# A minibinder against the molybdopterin synthase sulfur carrier subunit

An exposed phenylalanine on a beta strand marked this site on the molybdopterin synthase sulfur carrier subunit from Alphaproteobacteria. Around it lay other aromatic rings, a pair of prolines and a rim of charged residues. A 67-residue minibinder covered this surface with its second and third helices.

Target sequence: MKLLYFAWIRDDIGLDGEEISLPDGVKTVGELITLLKSRGDSYERGLRASEELKVAVNLEYANLDTPISDSDEVAFFPPVTGGKND

Starting binder: GEAEMRAIMEALFREYQAVVDSGESGLSKSELEEAYYNRLANLAEGYDEKLVARLVYELMKRMQAYR

Modelled complex:
Amino acid sequence: MKLLYFAWIRDDIGLDGEEISLPDGVKTVGELITLLKSRGDSYERGLRASEELKVAVNLEYANLDTPISDSDEVAFFPPVTGGKND
Amino acid sequence: GEAEMRAIMEALFREYQAVVDSGESGLSKSELEEAYYNRLANLAEGYDEKLVARLVYELMKRMQAYR
Repeated sequence: MKLLYFAWIRDDIGLDGEEISLPDGVKTVGELITLLKSRGDSYERGLRASEELKVAVNLEYANLDTPISDSDEVAFFPPVTGGKND
Repeated sequence: GEAEMRAIMEALFREYQAVVDSGESGLSKSELEEAYYNRLANLAEGYDEKLVARLVYELMKRMQAYR
């Protein structure tokens, strides 16, 4: 599974991306986030506001219930605020 | 259309590059990245949401890779 981290998420985690093997029993975006946060304080900090983060699976926006597989590319973004800064 | 939005994304990336190259913005790399992808999202208001999401993703990948 290919993971990408952008902006302040990248800065907090300390990586712009990584490749992992998806453990058995981790089947959704929400479960993946929980797994990543358990890896250390930097991940917990970077993914702490998971309800505010945008997540994409294979270039399509996803939610916490979106199913994932070991072949997927999952990207983590800060919220995109279209119209908010106008 | 798509061609117009892609042209906007390309222009924003060129501006990002110029700002990074100058070193004069006073903003961190992540702050600049957020400023520019939010500008793209703002300029894309009214366009197809899937197209906008793809271009924002592409812009973010290009900015992350640029030093």

All structures and binding effects described here were computed, not measured. Each mutant was made from, and compared with, the best design up to that point, called the template.

## p.Val56Leu

Binder Val56, on helix 3, only grazed target Val80 before it was lengthened to leucine. The predicted effect on affinity was beneficial, and the mutant became the template.

Leu56 just reached target Tyr61 and Phe77. Binder Tyr37 and Ala41 gained packing against target Phe77 and Val80, respectively, and binder Lys50 paired with target Glu60, although a hydrogen bond to target Arg10 disappeared. The longer side chain may have seated both helices better.

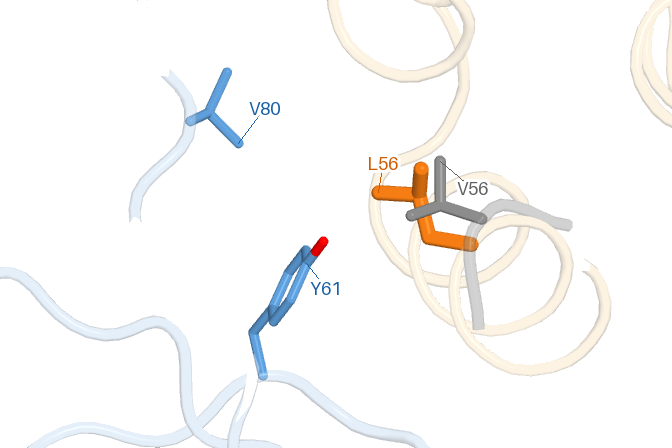
The p.Val56Leu edit, with the old side chain in gray, the new one in orange, and target Tyr61 and Val80 in blue. Each close-up shows one of several predicted models, with close polar atoms joined by dashes; the discussion ignores those that don't recur across predictions.

## p.Glu33Lys, p.Lys50Glu and p.Lys61Arg

Binder Glu33 and Lys50 had formed salt bridges with target Arg10 and Glu60, respectively, while binder Lys61 lay against target Phe6. Together, the three edits were predicted to impair binding severely, and the template stayed.

The mutant could not be placed reliably on the target. Two charge reversals had presumably turned attraction into repulsion, although no edit was tested alone.

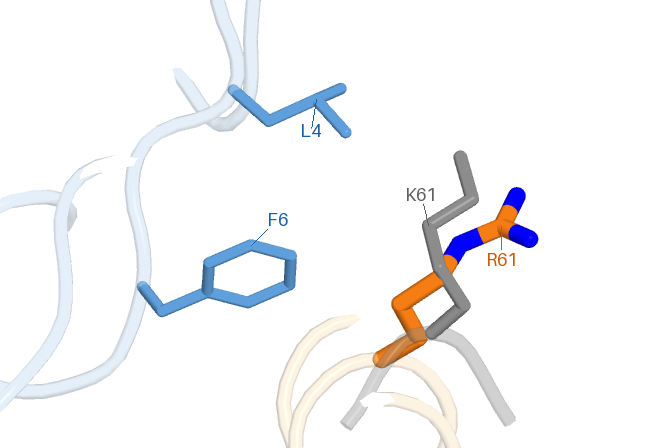
The p.Lys61Arg edit beside target Leu4 and Phe6.

## p.Asn38Tyr, p.Lys50Arg and p.Tyr57Leu

Binder Asn38 had hydrogen-bonded to target Thr81, and binder Lys50 had paired with target Glu60. Binder Tyr57 had covered target Leu4, Phe6, Leu59, Ala75 and Phe77, with a hydrogen bond to target Glu73. With all three replaced, modelled binding was weaker than for the template.

Arg50 preserved the salt bridge, but Tyr38 and Leu57 made none of the former hydrogen bonds, and Leu57 covered only target Phe6 and Leu59. These losses probably contributed, and the edits were dropped.

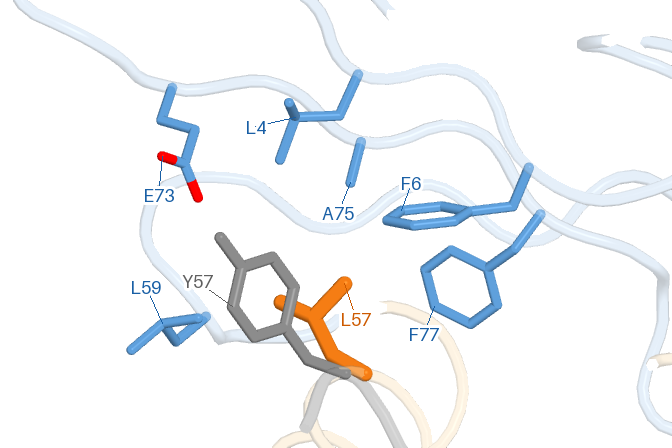
The p.Tyr57Leu edit among target Phe6, Leu59, Glu73 and Phe77.

## p.Tyr37Met, p.Ala41Leu and p.Tyr57Val

Binder Tyr37 had rested on target Phe77, Pro78 and Val80, hydrogen-bonding to the proline's backbone. Binder Ala41 had touched target Val80, and binder Tyr57 had spanned the patch around target Phe6. The computed effect of the three edits on affinity was beneficial, and all were carried forward.

Met37 retained target Pro78, Leu41 reached target Lys54, and Val57 met target Leu59 and Phe77. Packing also appeared at target Ala7, Trp8 and Glu60. Removing two bulky rings may have let the helices settle more snugly, but the gain could not be assigned to one edit.

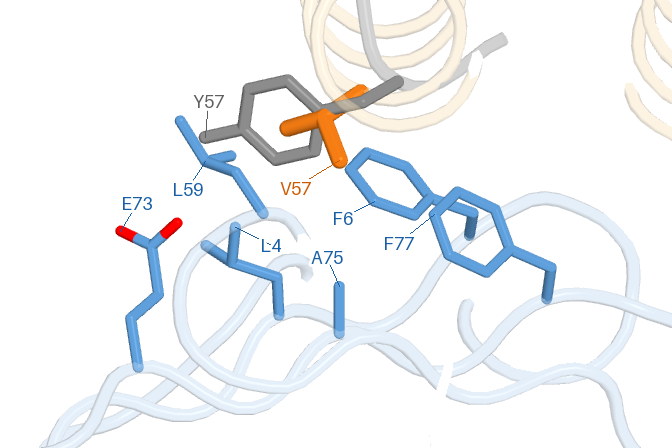
The p.Tyr57Val edit among target Phe6, Leu59, Glu73 and Phe77.

## p.Glu4Ala, p.Leu40Phe and p.Asn42Arg

Binder Glu4, on helix 1, and Leu40 and Asn42, on helix 2, had no lasting contact with the target. Replacing them made no appreciable difference to predicted binding. The new side chains also found no steady partner, which likely explained the tolerance, and the template was retained.

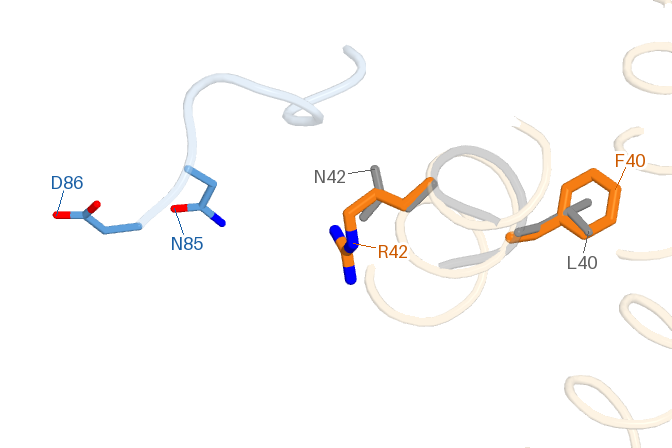
The p.Asn42Arg and p.Leu40Phe edits with target Asn85 and Asp86.

## p.Arg54Met

Binder Arg54 had leaned on target Leu59 from helix 3. With methionine in its place, computed binding was about the same as for the template, which was kept. Met54 scarcely reached that leucine, suggesting that this contact contributed little.

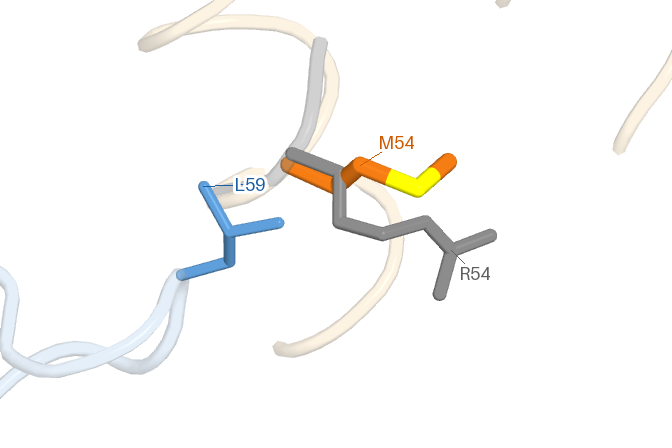
The p.Arg54Met edit beside target Leu59.

## p.Met60Gly

Binder Met60, on helix 3, had lain against target Phe6 and Phe77. The expected effect of glycine on affinity was detrimental, so methionine stayed.

Gly60 hardly met target Phe6, and helix 2 lost packing at target Ala7 and Pro78. Flexible, nonpolar methionine adapts well to aromatic faces, and its removal probably left a cavity. Glycine may also have loosened the helix.

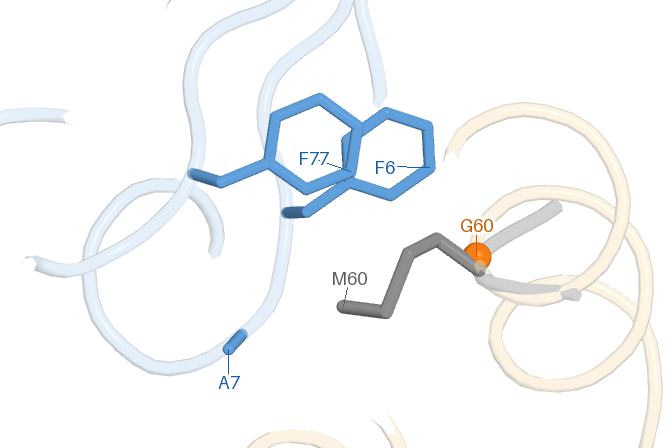
The p.Met60Gly edit with target Phe6, Ala7 and Phe77.

## p.Arg67Gln

Arg67, the binder's C-terminal residue, had formed a salt bridge with target Asp16. Changing it to glutamine was predicted to improve binding, and the edit entered the template.

Gln67 made no persistent contact, and nothing was gained elsewhere. The contacts did not explain the improvement, although exposed salt bridges at flexible chain ends are often worth little.

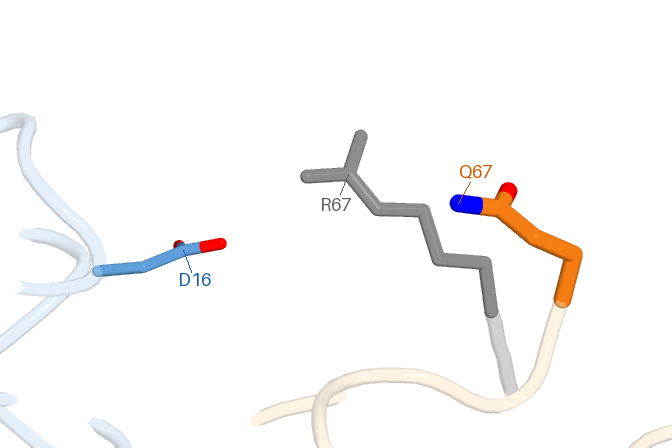
The p.Arg67Gln edit with target Asp16.

## p.Leu40Phe, p.Leu56Ile and p.Gln64Glu

Binder Leu40 had no steady partner, while Leu56 by now rested on target Tyr61 and Phe77. Binder Gln64 had hydrogen-bonded to the backbone of target Tyr5 and touched target Phe6, Arg10 and Asp16. With the three edits in place, predicted binding was far weaker, and none was kept.

Phe40 stayed out of contact and Ile56 retained both aromatic partners. Glu64 paired with target Arg10, but lost the backbone bond and brought its negative charge close to target Asp16. That trade was a plausible, though unisolated, cause.

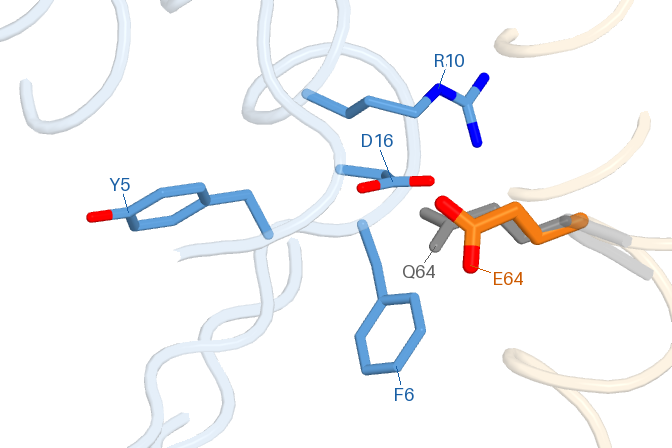
The p.Gln64Glu edit among target Tyr5, Phe6, Arg10 and Asp16.

## p.Ser30Trp

Binder Ser30, on helix 2, had nestled against target Ala7 and Trp8 and hydrogen-bonded to target Asp11. Tryptophan there was expected to impair binding and was not adopted.

Trp30 kept both packing partners but lost the hydrogen bond. Other contacts shifted, with gains at target Arg10 and Tyr61 and losses at target Lys54, Glu60 and Pro78, suggesting that the large ring displaced the binder.

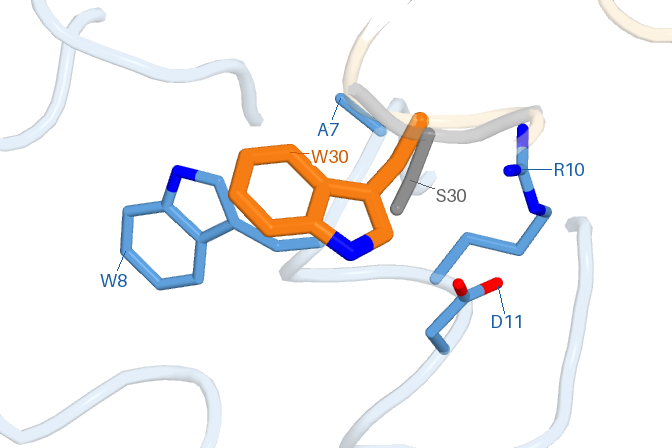
The p.Ser30Trp edit with target Ala7, Trp8, Arg10 and Asp11.

## p.Lys29Leu, p.Glu34His and p.Lys50Arg

Binder Lys29 had brushed target Arg10, Glu34 had rested on target Pro78, and Lys50 had paired with target Glu60. The modelled effect of replacing all three was detrimental to affinity, and the template stood.

Leu29 found no partner, Arg50 kept the salt bridge, and His34 added contact with target Trp8 and a backbone hydrogen bond to target Pro79. Packing lost at target Lys54 and Glu60 may have outweighed the gains, but the contacts gave no clear answer.

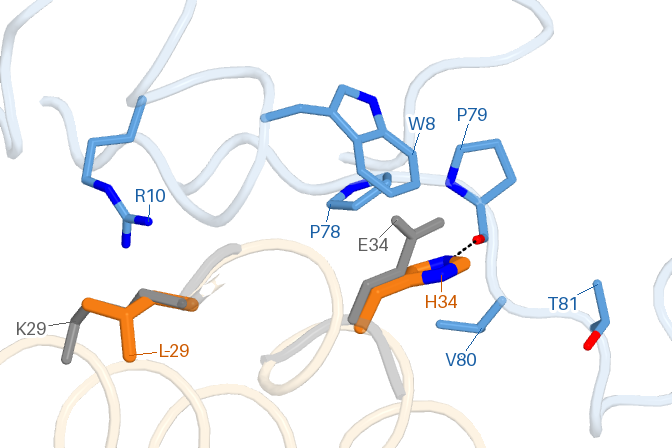
The p.Glu34His and p.Lys29Leu edits with target Trp8, Arg10, Pro78 and Pro79.

## p.Leu56Val

Binder Leu56, which bridged target Tyr61 and Phe77, was returned to valine. With this reversal in place, computed binding was weaker than for the template, so leucine remained.

Val56 reached only target Phe77, and binder Leu41 lost target Lys54. As in the first mutant, leucine's extra reach appeared to suit this aromatic pair.

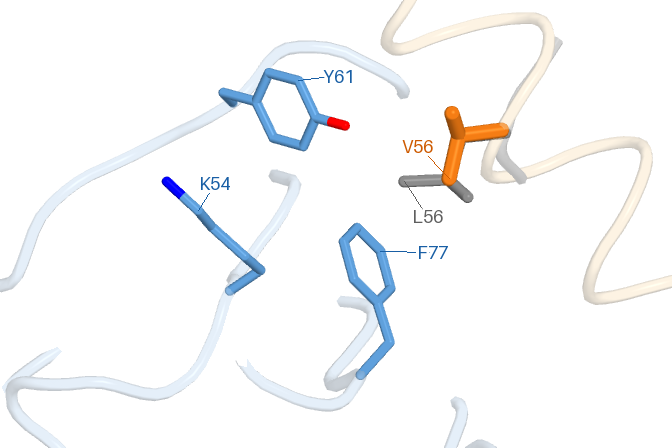
The p.Leu56Val edit with target Lys54, Tyr61 and Phe77.

## p.Asn42Asp, p.Val52Ile and p.Met60Ile

Binder Asn42 had no stable contact, Val52 had skimmed target Tyr61, and Met60 had covered target Phe6 and Phe77. The predicted effect of the three edits on affinity was strongly detrimental, and they were discarded.

Each new residue had much the same contacts as the old, although packing at target Lys54 and Leu59 was lost elsewhere. Beta-branched isoleucine may have fitted the two phenylalanines less well than methionine, but the contacts did not account for so large a loss.

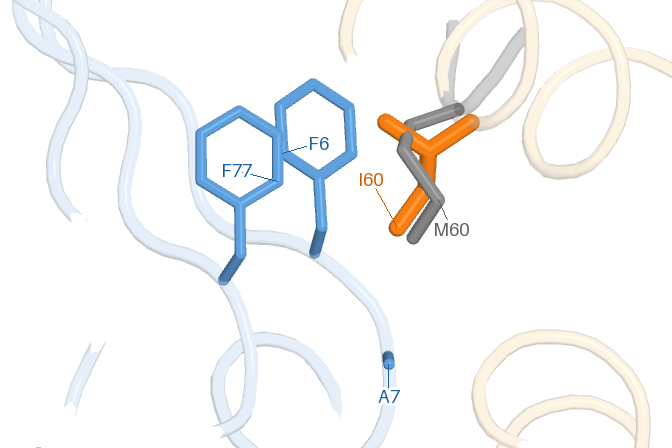
The p.Met60Ile edit with target Phe6, Ala7 and Phe77.

## p.Glu34Ala

Binder Glu34 had lain against target Pro78. Shortening it to alanine was computed to impair binding, and glutamate stayed.

Ala34 had no steady partner, and binder Leu41 and Val57 lost target Lys54 and Phe77, respectively, despite new contacts elsewhere. The methylene groups of glutamate had probably supplied useful packing against the proline ring.

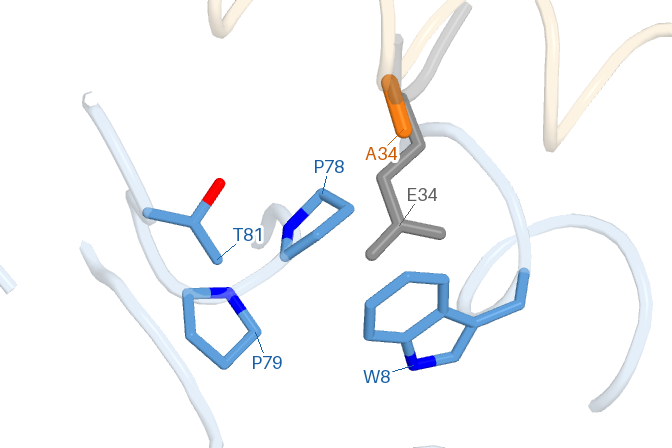
The p.Glu34Ala edit with target Trp8, Pro78, Pro79 and Thr81.

## p.Arg39Lys, p.Glu49Met and p.Val57Ala

Binder Arg39 had no lasting contact, Glu49 had grazed target Tyr61, and Val57 had sat against target Leu59 and Phe77. With these three edits in place, expected binding was weaker than for the template, which was retained.

Lys39 and Met49 were as peripheral as their predecessors, whereas Ala57 scarcely reached either partner. An underfilled hydrophobic patch was the likeliest explanation.

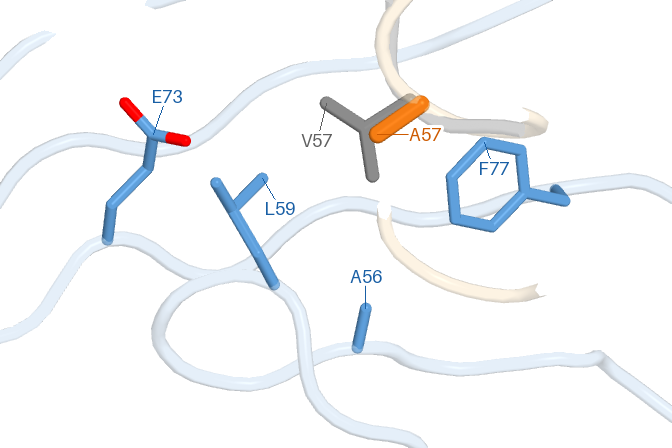
The p.Val57Ala edit with target Ala56, Leu59, Glu73 and Phe77.

## p.Glu34Tyr, p.Lys61Tyr and p.Gln64Gly

Binder Glu34 had touched target Pro78, Lys61 had lain on target Phe6 while pairing with target Glu73, and Gln64 had bonded to the backbone of target Tyr5. The combined effect on computed affinity was strongly detrimental, and the mutant was set aside.

Both tyrosines packed more widely and formed hydrogen bonds. However, Gly64 lost the backbone bond and nearly all contact, and the salt bridges to target Glu60 and Glu73 vanished. Added aromatic surface apparently could not replace these interactions.

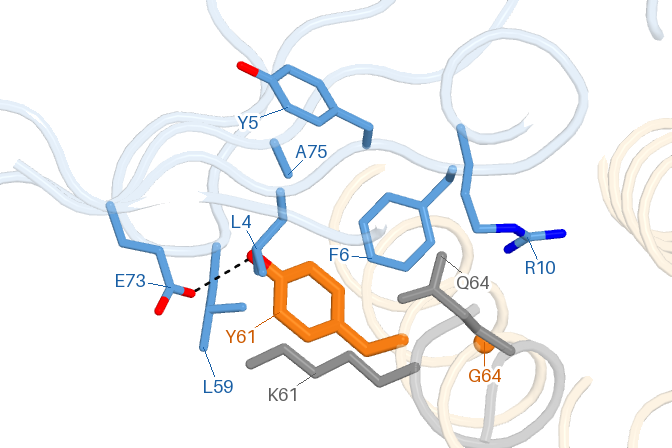
The p.Lys61Tyr and p.Gln64Gly edits with target Tyr5, Phe6, Arg10 and Glu73.

## p.Val52Ala

Binder Val52 had made only glancing contact with target Tyr61. Alanine was predicted to leave binding about the same, and the template was unchanged. Ala52 touched the ring just as lightly, suggesting a position at the margin of the interface.

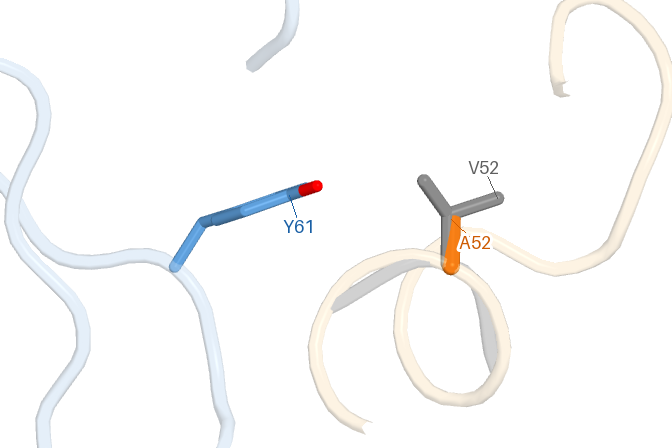
The p.Val52Ala edit beside target Tyr61.

## p.Lys29Arg, p.Asn42Gly and p.Lys61Arg

Binder Lys29 had brushed target Arg10, Asn42 had no steady partner, and Lys61 had engaged target Phe6 and Glu73. With all three replaced, modelled binding was weaker, and the edits were dropped.

Arg29 approached target Arg10, while Arg61 lost the salt bridge and neared target Lys2. Binder Gln64 exchanged its backbone hydrogen bond for one to target Arg10. Repulsion between positive charges probably contributed, and glycine may have destabilized helix 2.

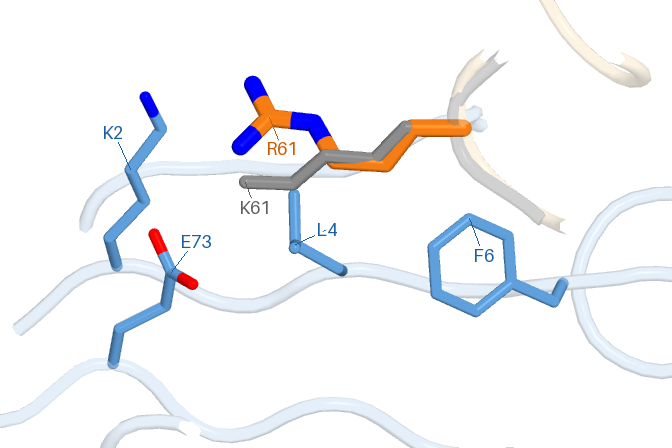
The p.Lys61Arg edit with target Lys2, Leu4, Phe6 and Glu73.

## p.Ser30Leu, p.Ala53Val and p.Lys61Tyr

Binder Ser30 had hydrogen-bonded to target Asp11, Ala53 had fitted against target Glu60 and Tyr61, and Lys61 had paired with target Glu73. The expected effect of the three edits on affinity was strongly detrimental, and none was kept.

Val53 gained target Leu59, but binder Leu30 and Tyr61 kept only the packing of their predecessors, without the polar bonds. Binder Leu56 also lost target Tyr61. Missing polar partners and added bulk may have acted together.

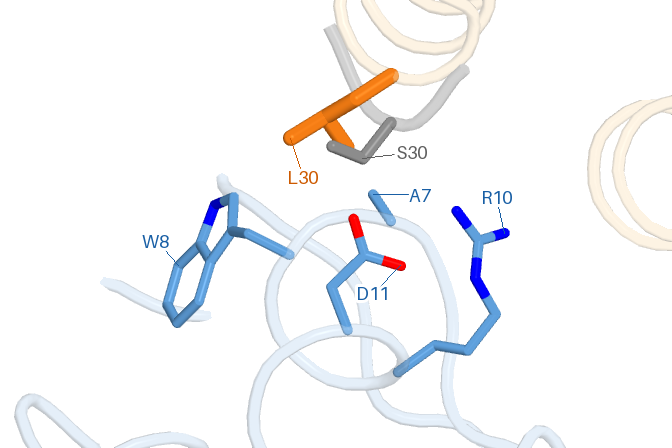
The p.Ser30Leu edit with target Ala7, Trp8, Arg10 and Asp11.

## The resulting design

The best design carried p.Tyr37Met, p.Ala41Leu, p.Val56Leu, p.Tyr57Val and p.Arg67Gln. Its interface was modelled with confidence, and its predicted binding was far better than that of the starting binder.

Final sequence: GEAEMRAIMEALFREYQAVVDSGESGLSKSELEEAYMNRLLNLAEGYDEKLVARLLVELMKRMQAYQ

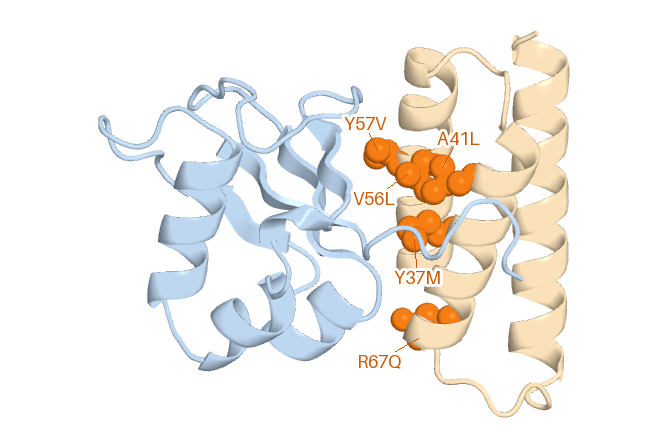
The final complex, with the target in pale blue, the binder in pale orange, and side chains that differ from the start as orange spheres.

## What this target wanted from a binder

The predictions favored aliphatic side chains of well-matched size over target Phe6, Leu59, Tyr61 and Phe77. Binder Leu56, Val57 and Met60 formed this core, with single edits supporting leucine at 56 and methionine at 60. Binder Met37 and Leu41, favored only as a group with Val57, extended it toward target Pro78, Val80 and Lys54, while binder Glu34 also covered the proline.

Around the core, the favored design had complementary polar groups: a small hydroxyl at binder position 30 for target Asp11, and amides at 38 and 64 for target Thr81 and the backbone of target Tyr5. Binder Glu33, Lys50 and Lys61 answered target Arg10, Glu60 and Glu73, respectively. Except at position 30, this evidence came from combined edits. Glutamine was preferred to arginine at the C-terminus, and binder positions 52 and 54 each tolerated a single edit.

The predictions argued against shrinking the core further, adding bulk at position 30, placing like charges together, or trading the rim's hydrogen bonds and salt bridges for more aromatic surface.